The target was a toxin from Gammaproteobacteria: MPAYHLTPDAQADLIEIRRYTIQEWGTNQSQSYLSELRQAISLLAESPSLGKHRTDVGTGVLSFPHGSHVIYYIKHSSHIVVFAVLHQRMLPSHHLTQRNII

The starting antibody Fv, numbered sequentially along its heavy (H:) and light (L:) chains, was: VH: QVQLVQSGAEVKKPGSSVKVSCKASGYTRPGLEVSWVRQAPGQGLEYLGYIFKFYDADNYNDKFKGRVTITADKSTSTAYMELSSLRSEDTAVYYCARNTGIRNYIAMPVWGQGTMVTVSS VL: DVVMTQSPLSLPVTLGQPASISCRSSQSLLRNNGNNYLYWFQQRPGQSPRRLIYKGSNRDSGVPDRFSGSGSGTDFTLKISRVEAEDVGVYYCMQDIQLPDTFGQGTKLEIK

The two are predicted to dock like this:
Amino acid sequence: MPAYHLTPDAQADLIEIRRYTIQEWGTNQSQSYLSELRQAISLLAESPSLGKHRTDVGTGVLSFPHGSHVIYYIKHSSHIVVFAVLHQRMLPSHHLTQRNII
Amino acid sequence: QVQLVQSGAEVKKPGSSVKVSCKASGYTRPGLEVSWVRQAPGQGLEYLGYIFKFYDADNYNDKFKGRVTITADKSTSTAYMELSSLRSEDTAVYYCARNTGIRNYIAMPVWGQGTMVTVSS
Amino acid sequence: DVVMTQSPLSLPVTLGQPASISCRSSQSLLRNNGNNYLYWFQQRPGQSPRRLIYKGSNRDSGVPDRFSGSGSGTDFTLKISRVEAEDVGVYYCMQDIQLPDTFGQGTKLEIK
């Protein structure tokens, strides 16, 4: 079992972040930032308790900020599931209403 | 260097609306996130809300809910703040402010020059 | 909303002496990434606000090193080691940890 899993919605979020960061910073800076985000997700898989509990989003939901974004995930017994990566100015109540939160 | 240039001063009657513009110039990044802050004469800074057009994200201070509309035109790099049903206590300097950080969102490093809005009969 | 309370609201200082401004938030501004979502702005008479300090303690480019920010969580301080005539103005703290962004009431710094 992988240490973490990205839902299809979270994968789409990372694609949008790549488009945004290429647009804002160019390809090299975008790749570096995406690498940082993936490293942050790996760290959360090793230490899931680093996240803040987000009962306002859903039962068992955790969040962790990295750069301009916030990683949203759920801890399972042997891995984590990342279901969103949103910009910090995107309210979860406005942008997560139709997502499958496991 | 990013500069924010706002529209000129306005004098308005109570009950009318005002629309202040904020144009980003000297800037090649296409993202358009703008916050709006006001300052009544002799008073402190008061946050109105923001727009982040790339993500279709916005939020307003609940104090102004229903009276403030913040919009953006990405093609002209211009943001707008419209305040309706003006009252004398809305007399203030209105500022736009913008994030310029590369990796981290870092609030309000760049401010416009301010737009004086005077509401008087 | 997060309430930001500054102290003092008026700060007369002798030229060349240190000055200290306190900002207290109604909830912690510290996130689990180690950042404090606290900013300090200076507004000189007749001018737009200018950011001095971001994320609690980081000095903006072009800000003199006599300005420093410290503190964490709910208690923050802006210090000016030696006040100069150009430092006259109003100083604001601000948080962006929770929408809406909120400012302290302001501290008016004056030369005695």
């Amino acid at each position: 079992m992988p240490a973490y899993h990205l839902t299809p919605d979270a994968q789409a979020d990372l694609i949008e972040i790549r488009r945004y960061t290429i647009q804002e910073w160019g390809t090299n800076q975008s790749q570096s930032y995406l690498s940082e985000l993936r490293q942050a997700i790996s760290l959360l898989a090793e230490s899931p308790s680093l996240g803040k509990h987000r009962t306002d989003v859903g039962t068992g939901v955790l969040s962790f900020p990295h750069g301009s974004h916030v990683i949203y995930y759920i801890k399972h017994s042997s891995h984590i599931v990342v279901f969103a990566v949103l910009h910090q100015r995107m309210l979860p109540s406005h942008h997560l209403t139709q997502r499958n939160i496991i | 260097q990013v500069q924010l240039v706002q529209s000129g001063a306005e004098v308005k009657k109570p009950g009318s609306s005002v629309k202040v513009s904020c144009k980003a110039s000297g800037y090649t990044r296409p993202g358009l996130e703008v916050s709006w802050v006001r300052q009544a004469p002799g008073q402190g800074l008061e946050y109105l809300g923001y727009i982040f057009k790339f993500y279709d994200a916005d939020n307003y201070n609940d104090k102004f809910k229903g009276r403030v509309t913040i919009t953006a035109d990405k093609s002209t790099s211009t943001a707008y703040m419209e305040l309706s049903s003006l009252r004398s206590e809305d007399t203030a300097v209105y500022y736009c402010a913008r994030n310029t950080g590369i990796r981290n969102y870092i609030a309000m490093p760049v401010w416009g020059q301010g737009t004086m809005v005077t509401v008087s009969s | 909303d997060v309430v930001m309370t500054q102290s003092p609201l008026s700060l007369p200082v002798t030229l060349g002496q240190p000055a200290s401004i306190s900002c207290r938030s109604s909830q912690s501004l510290l996130r689990n990434n180690g950042n404090n979502y606290l900013y300090w702005f200076q507004q000189r008479p007749g001018q737009s606000p200018r950011r001095l300090i971001y994320k609690g303690s980081n000095r903006d480019s072009g800000v003199p090193d006599r300005f420093s920010g410290s503190g964490s969580g709910t208690d923050f301080t802006l210090k000016i080691s030696r006040v100069e005539a150009e430092d006259v103005g109003v100083y604001y703290c601000m948080q962006d940890i929770q929408l809406p962004d909120t400012f302290g009431q302001g501290t008016k710094l004056e030369i005695k």

All structures and outcomes described here were computed, and none was measured in an experiment.

The first variant, L:Y37M, ranked better than the starting design and was carried forward. L:Tyr37 in CDR-L1 had only grazed the target's Pro65 and Gln88 (target residues carry no prefix), and the methionine grazed Gln88 alone. Elsewhere, L:Arg31 no longer sat close to the like-charged Lys52, and H:Phe54 gained packing against Arg19, so the benefit may have been indirect.

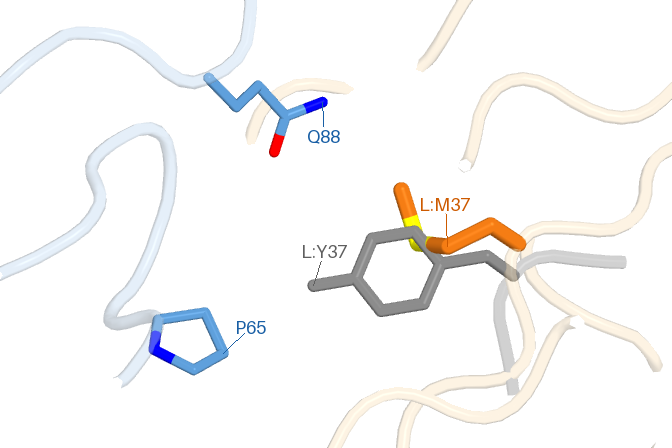
L:Y37M beside target Pro65 and Gln88, with the old side chain in gray, the new one in orange and target residues in blue. In every panel, a dashed line is a polar contact in that particular model; the discussion ignores those that don't recur across predictions.

With H:F54N in CDR-H2, predicted affinity fell sharply. The phenylalanine had lain against Arg19 and Tyr20, whereas the asparagine made no lasting contact. A small polar amide probably could not replace the ring's broad surface, and the mutation was dropped.

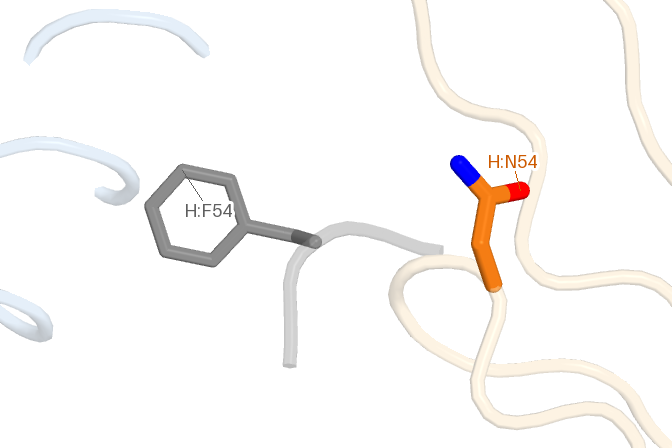
H:F54N, with the old binder laid onto the new pose and no target residue near enough to draw.

H:F54V/N104Q ranked worse than the best design so far. Valine kept the contact with Tyr20 but did not reach Arg19, while in CDR-H3 the glutamine lost the asparagine's faint contact with Gly67 and Ser68. The salt bridge from H:Glu33 to Arg89 also disappeared. Reduced packing at H:54 was a plausible cause, although the mutations were not separated.

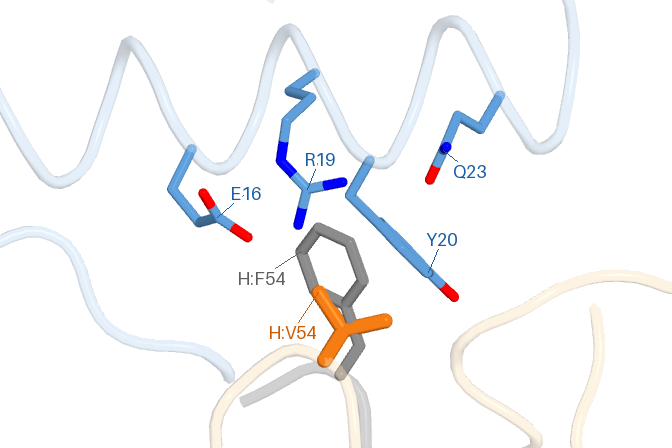
H:F54V among target Glu16, Arg19, Tyr20 and Gln23.

H:R103Y/L:N32H was a far poorer predicted binder and could not be placed on the target with confidence. H:Arg103 in CDR-H3 had packed against Tyr33 and formed a salt bridge with Glu36. L:Asn32 in CDR-L1 had hydrogen-bonded to the backbone of Leu50 and Ser63 and rested on Phe64. Losing either the charge or the amide's geometry could have been responsible.

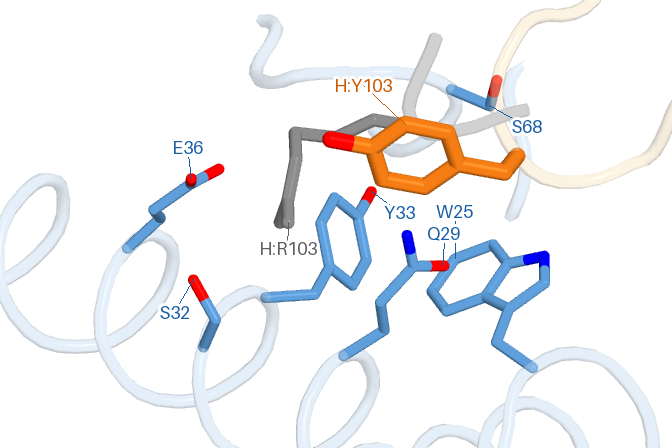
H:R103Y with target Trp25, Gln29, Ser32, Tyr33, Glu36 and Ser68.

H:F54Y/I102L raised predicted affinity and became the best design so far. The tyrosine kept a ring against Tyr20 and traded packing on Arg19 for a hydrogen bond to Glu16. In CDR-H3, isoleucine had only brushed Trp25 and Ser68, but leucine nestled against Thr21, Trp25 and Tyr33 while its backbone hydrogen-bonded to Ser68. Leucine branches farther from the backbone, which may have suited this aromatic pocket, though either mutation could have supplied the gain.

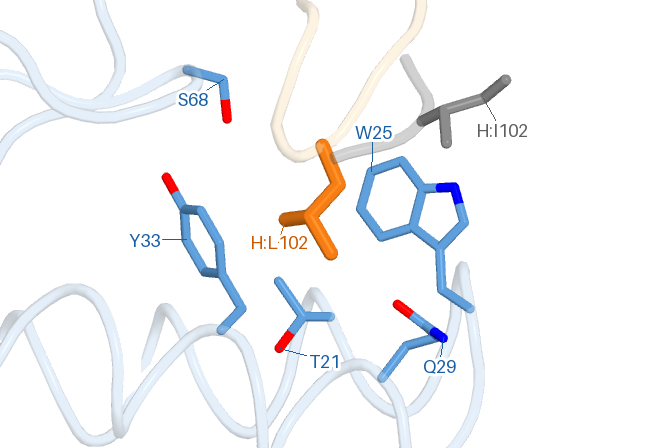
H:I102L with target Thr21, Trp25, Gln29, Tyr33 and Ser68.

The pair H:F52I/L:D101G ranked far worse. Isoleucine in CDR-H2 still touched His87 and Arg89 but lost the phenylalanine's contact with Tyr20, and glycine in CDR-L3 removed a salt bridge to Arg89. The bond from H:Tyr54 to Glu16 went too. L:Asp96 formed a substitute bridge to Arg89, apparently without making up for these losses.

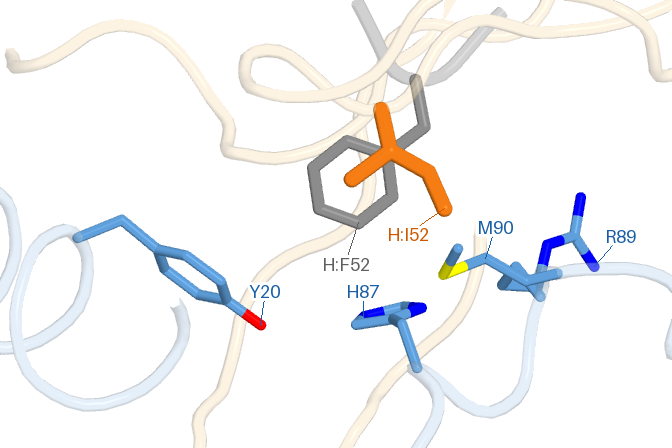
H:F52I beside target Tyr20, His87, Arg89 and Met90.

For H:F52D/Y105F, predicted affinity fell steeply, and no reliable binding pose emerged. H:Phe52 and the CDR-H3 residue H:Tyr105 had both packed against His87 and Arg89. Putting a small charged group in place of a ring was chemically the harsher change, but a cost from removing the tyrosine hydroxyl could not be excluded.

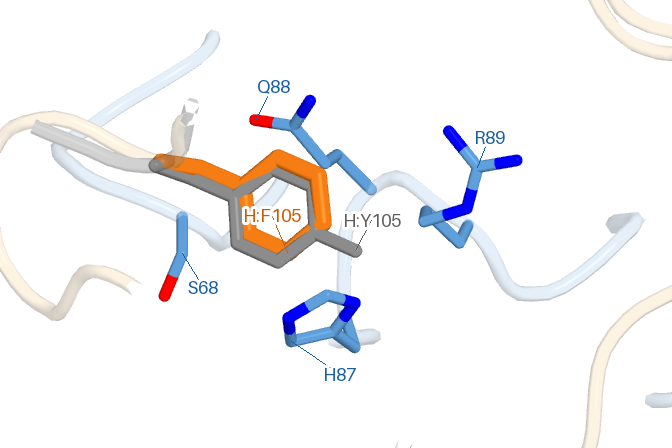
H:Y105F with target Ser68, His87, Gln88 and Arg89.

H:S35Q/K53S/R103K was a better predicted binder, and all three mutations were kept. In CDR-H1, the longer glutamine hydrogen-bonded to Arg89, which serine had scarcely reached, although H:Glu33 lost its bridge to that residue. H:Lys103 preserved the salt bridge to Glu36, the packing on Tyr33 and the hydrogen bond to Ser32, giving up the bond to Gln29. H:53 in CDR-H2 had no stable contact before or after. The new bond to Arg89 offered a possible, unisolated explanation.

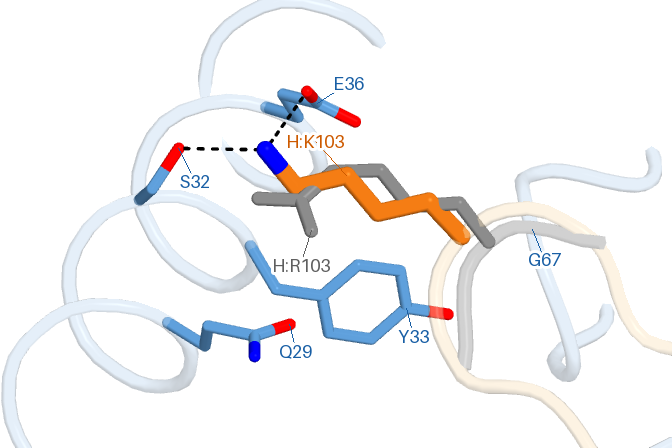
H:R103K with target Gln29, Ser32, Tyr33, Glu36 and Gly67.

H:Y27A/Y105R ranked much worse than the best design so far. Alanine in CDR-H1 gave up the tyrosine's hydrogen bond and packing with Glu24. H:Arg105 still lay against Ser68 and His87, even hydrogen-bonding to the latter, but it brought a positive charge close to Arg89. Both the repulsion and the lost Glu24 contact may have contributed.

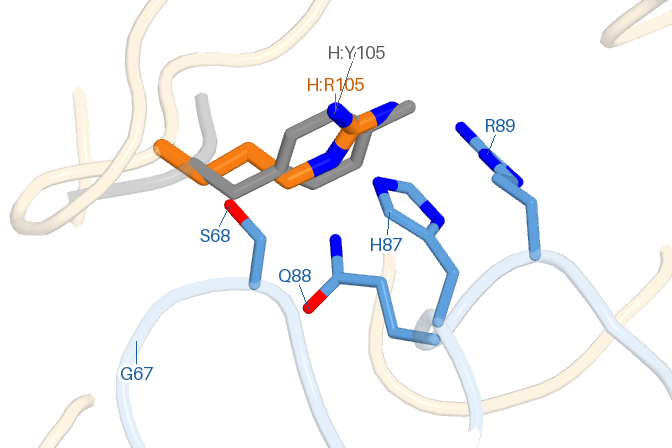
H:Y105R near target Gly67, Ser68, His87, Gln88 and Arg89.

With H:R29G/V34I, both in CDR-H1, predicted affinity rose, and the pair was carried forward. Glycine surrendered the arginine's salt bridge to Glu24 and its hydrogen bond to the Gln23 backbone, and H:34 engaged the target in neither form. However, H:Pro30 gained packing against Tyr20 and Glu24, and H:Glu33 regained its bridge to Arg89, while H:Tyr105 lost its packing there. Glycine's flexibility may have let the loop settle more favorably.

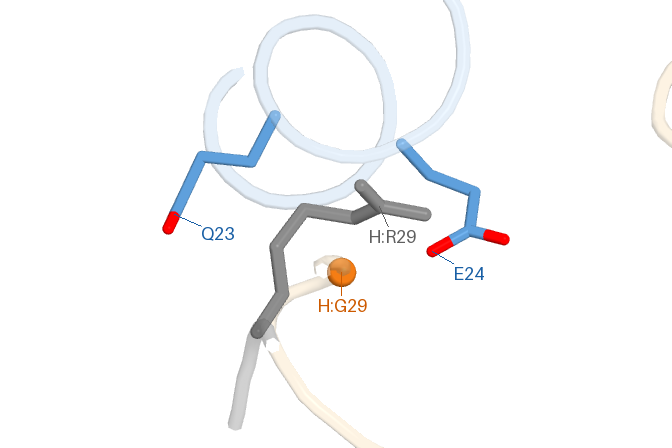
H:R29G beside target Gln23 and Glu24.

H:F52S/Y55I/G101T was a much poorer predicted binder, and it adopted a different pose. The CDR-H2 rings had covered Tyr20, His87 and Met90. Now H:Ile55 lay against Leu14, Ile15, Arg18 and Leu34, H:Ser52 grazed Arg18, and the backbone of H:Thr101 in CDR-H3 bonded to Thr27. The shift suggested that the rings, perhaps with the glycine, had helped hold the original orientation.

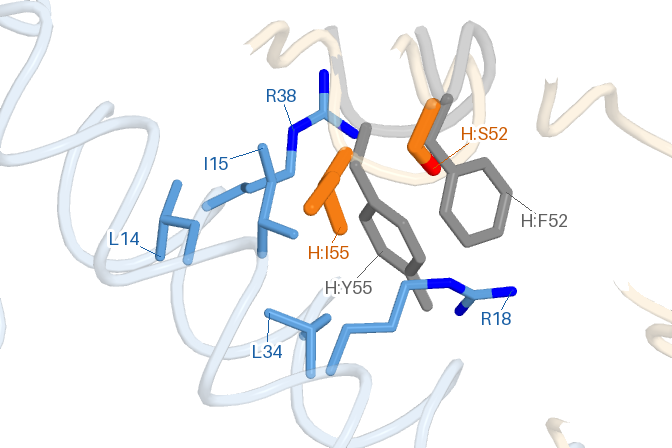
H:F52S/Y55I with target Leu14, Ile15, Arg18, Leu34 and Arg38, the old binder laid onto the new pose.

H:Y54W lowered predicted affinity greatly. Tryptophan kept a hydrogen bond to Glu16 and touched more of the target, adding Arg19 and Gln23. Yet H:Pro30 lost its packing on Tyr20 and Glu24, and H:Glu33 lost its bridge to Arg89. The larger ring may have won its own contacts at the expense of neighboring CDR-H1.

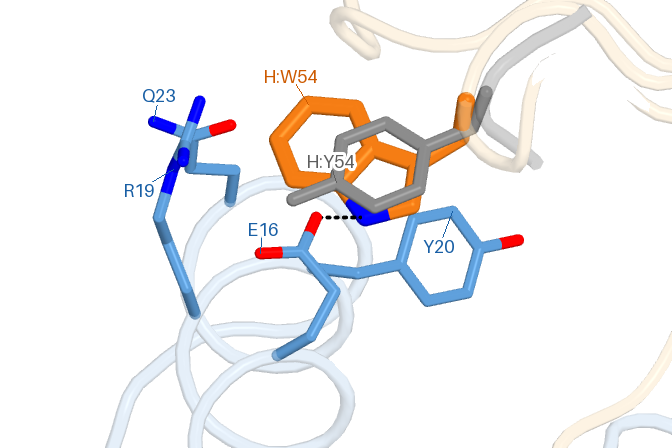
H:Y54W among target Glu16, Arg19, Tyr20 and Gln23.

L:N35Y left the ranking essentially unchanged and was not adopted. Neither residue at this CDR-L1 position made a persistent contact with the target, consistent with a site that contributed little to the interface.

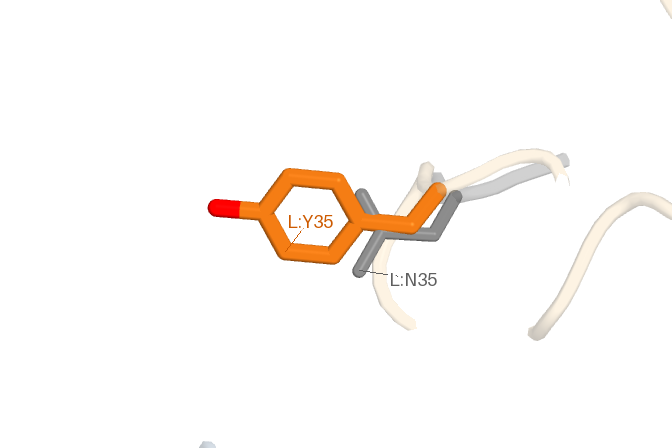
L:N35Y, with no target residue near enough to draw.

H:L102V/L:N33I ranked far worse. Valine still touched Trp25 and Tyr33 but lost Thr21, Gln29 and the backbone bonding to Ser68. Like the original isoleucine, it branches next to the backbone, which may have fitted poorly here. The light chain could also have been responsible, since L:Ile33 lost the asparagine's contact with Pro65 and its CDR-L1 neighbor L:Asn32 let go of Leu50 and Phe64.

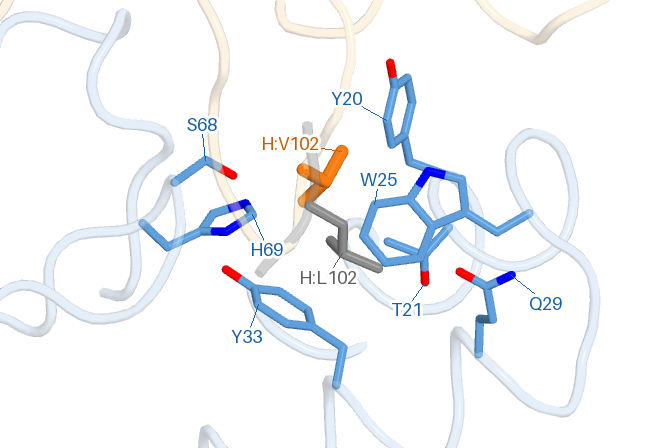
H:L102V with target Tyr20, Thr21, Trp25, Gln29, Tyr33, Ser68 and His69.

With H:Q35S/Y55F/K103R, predicted affinity fell a long way and the pose changed. Serine lost the bond to Arg89, H:Arg103 merely grazed Thr27 where lysine had paired with Glu36, and the ring at H:55 moved from His87 and Met90 to Leu6, Leu14, Leu34 and Arg38. Two mutations restored residues that had earlier supported the original pose, which cast suspicion on the missing tyrosine hydroxyl without proving its role.

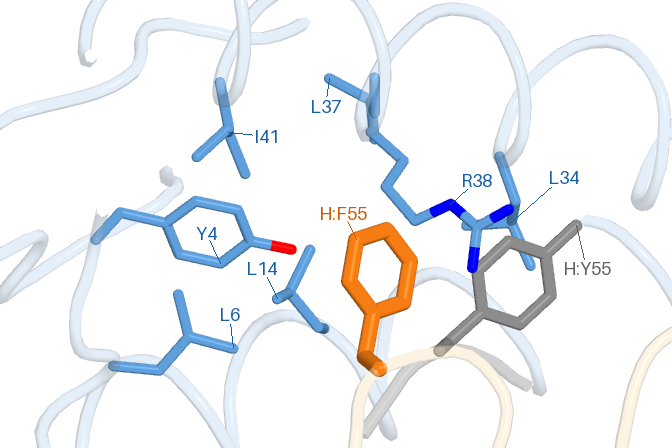
H:Y55F with target residues including Leu6, Leu14, Leu34 and Arg38, the old binder laid onto the new pose.

H:Y54L/Y55L/N59I, all in CDR-H2, gave a far poorer predicted binder whose placement was uncertain. The replaced residues had contacted Glu16 and Tyr20, His87 and Met90, and Leu91, respectively. Hydrophobic character alone seemed unable to stand in for their shapes and polar groups.

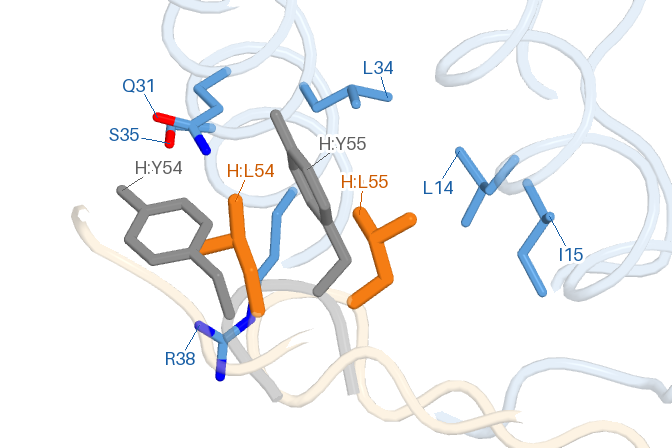
H:Y54L/Y55L with target Leu14, Ile15, Gln31, Leu34, Ser35 and Arg38, the old binder laid onto the new pose.

H:I106T in CDR-H3 ranked better and was kept. Neither side chain had a lasting contact with the target, but the adjacent H:Tyr105 recovered its packing against Arg89. An effect on the loop's conformation was plausible, though the contacts did not establish it.

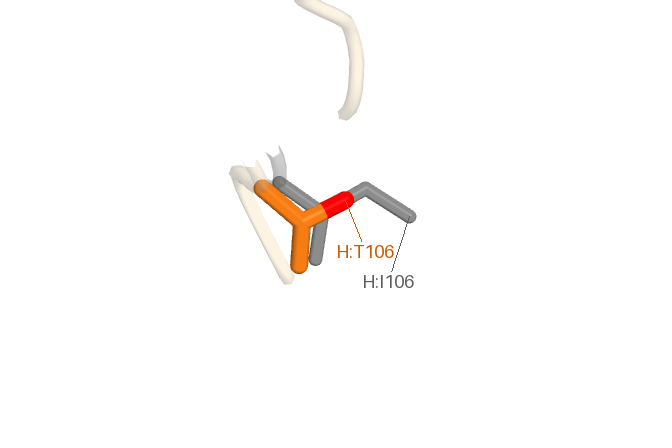
H:I106T, with no target residue near enough to draw.

H:L102P caused a large fall in predicted affinity and was dropped. Of the leucine's contacts, proline retained only Trp25. It lacks a backbone NH and constrains the loop, which probably explained the lost bonding to Ser68. Contacts also disappeared farther away, including the hydrogen bond from framework H:Tyr47 to Arg89.

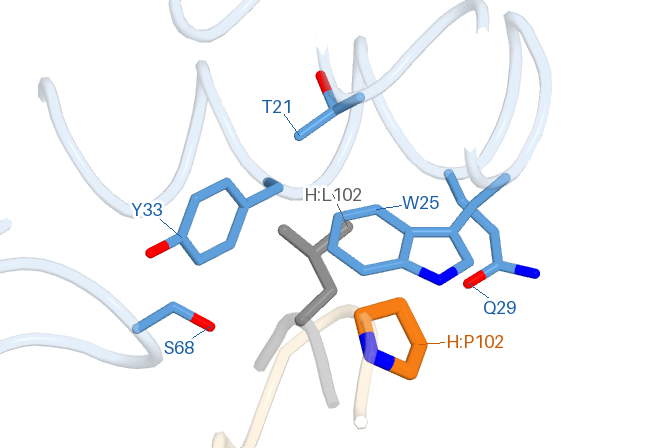
H:L102P with target Thr21, Trp25, Gln29, Tyr33 and Ser68.

The best design overall combined H:R29G/V34I/S35Q/K53S/F54Y/I102L/R103K/I106T with L:Y37M. It ranked far better than the start, and its interface was predicted with confidence.

Its sequence was: VH: QVQLVQSGAEVKKPGSSVKVSCKASGYTGPGLEIQWVRQAPGQGLEYLGYIFSYYDADNYNDKFKGRVTITADKSTSTAYMELSSLRSEDTAVYYCARNTGLKNYTAMPVWGQGTMVTVSS VL: DVVMTQSPLSLPVTLGQPASISCRSSQSLLRNNGNNMLYWFQQRPGQSPRRLIYKGSNRDSGVPDRFSGSGSGTDFTLKISRVEAEDVGVYYCMQDIQLPDTFGQGTKLEIK

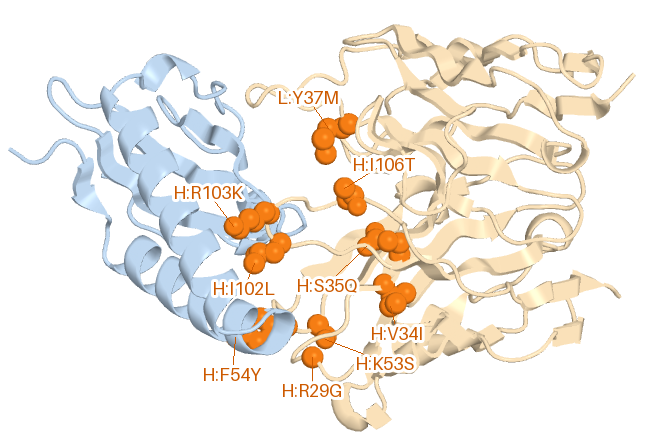
The whole final complex, with the target in pale blue, the binder in pale orange and side chains that differ from the start as orange spheres.

The predictions favored an interface carried mainly by CDR-H2 and CDR-H3. Single aromatic rings at H:Phe52, H:Tyr54, H:Tyr55 and H:Tyr105 covered the target's Tyr20 and the stretch from His87 to Met90, with H:Tyr54 also bonding to Glu16. Leucine was preferred at H:102, where it packed among Thr21, Trp25, Gln29 and Tyr33 with its backbone bonded to Ser68. Every retained design had a positive side chain at H:103, facing Glu36.

Around this core, the favored design met Arg89 with hydrogen bonds from H:Gln35, H:Tyr47 and H:Tyr50 and the negative charge of L:Asp101. It held Glu24 with H:Tyr27, H:Pro30 and H:Arg98, and kept small amides at L:32 and L:33 against Phe64 and Pro65. Positions with little direct contact also mattered, as L:Met37 and H:Thr106 each improved the ranking when introduced alone.

The clearest changes to avoid, according to the predictions, were asparagine or tryptophan at H:54 and proline at H:102. Combined mutations also argued, less specifically, against removing the rings at H:27, H:52 or H:55, replacing tyrosine with phenylalanine at H:55 or H:105, using valine or isoleucine at H:102, neutralizing H:103 or L:101, and placing a positive charge beside Arg89. Extra contacts at one residue were a poor guide to predicted affinity when the neighboring loops lost theirs.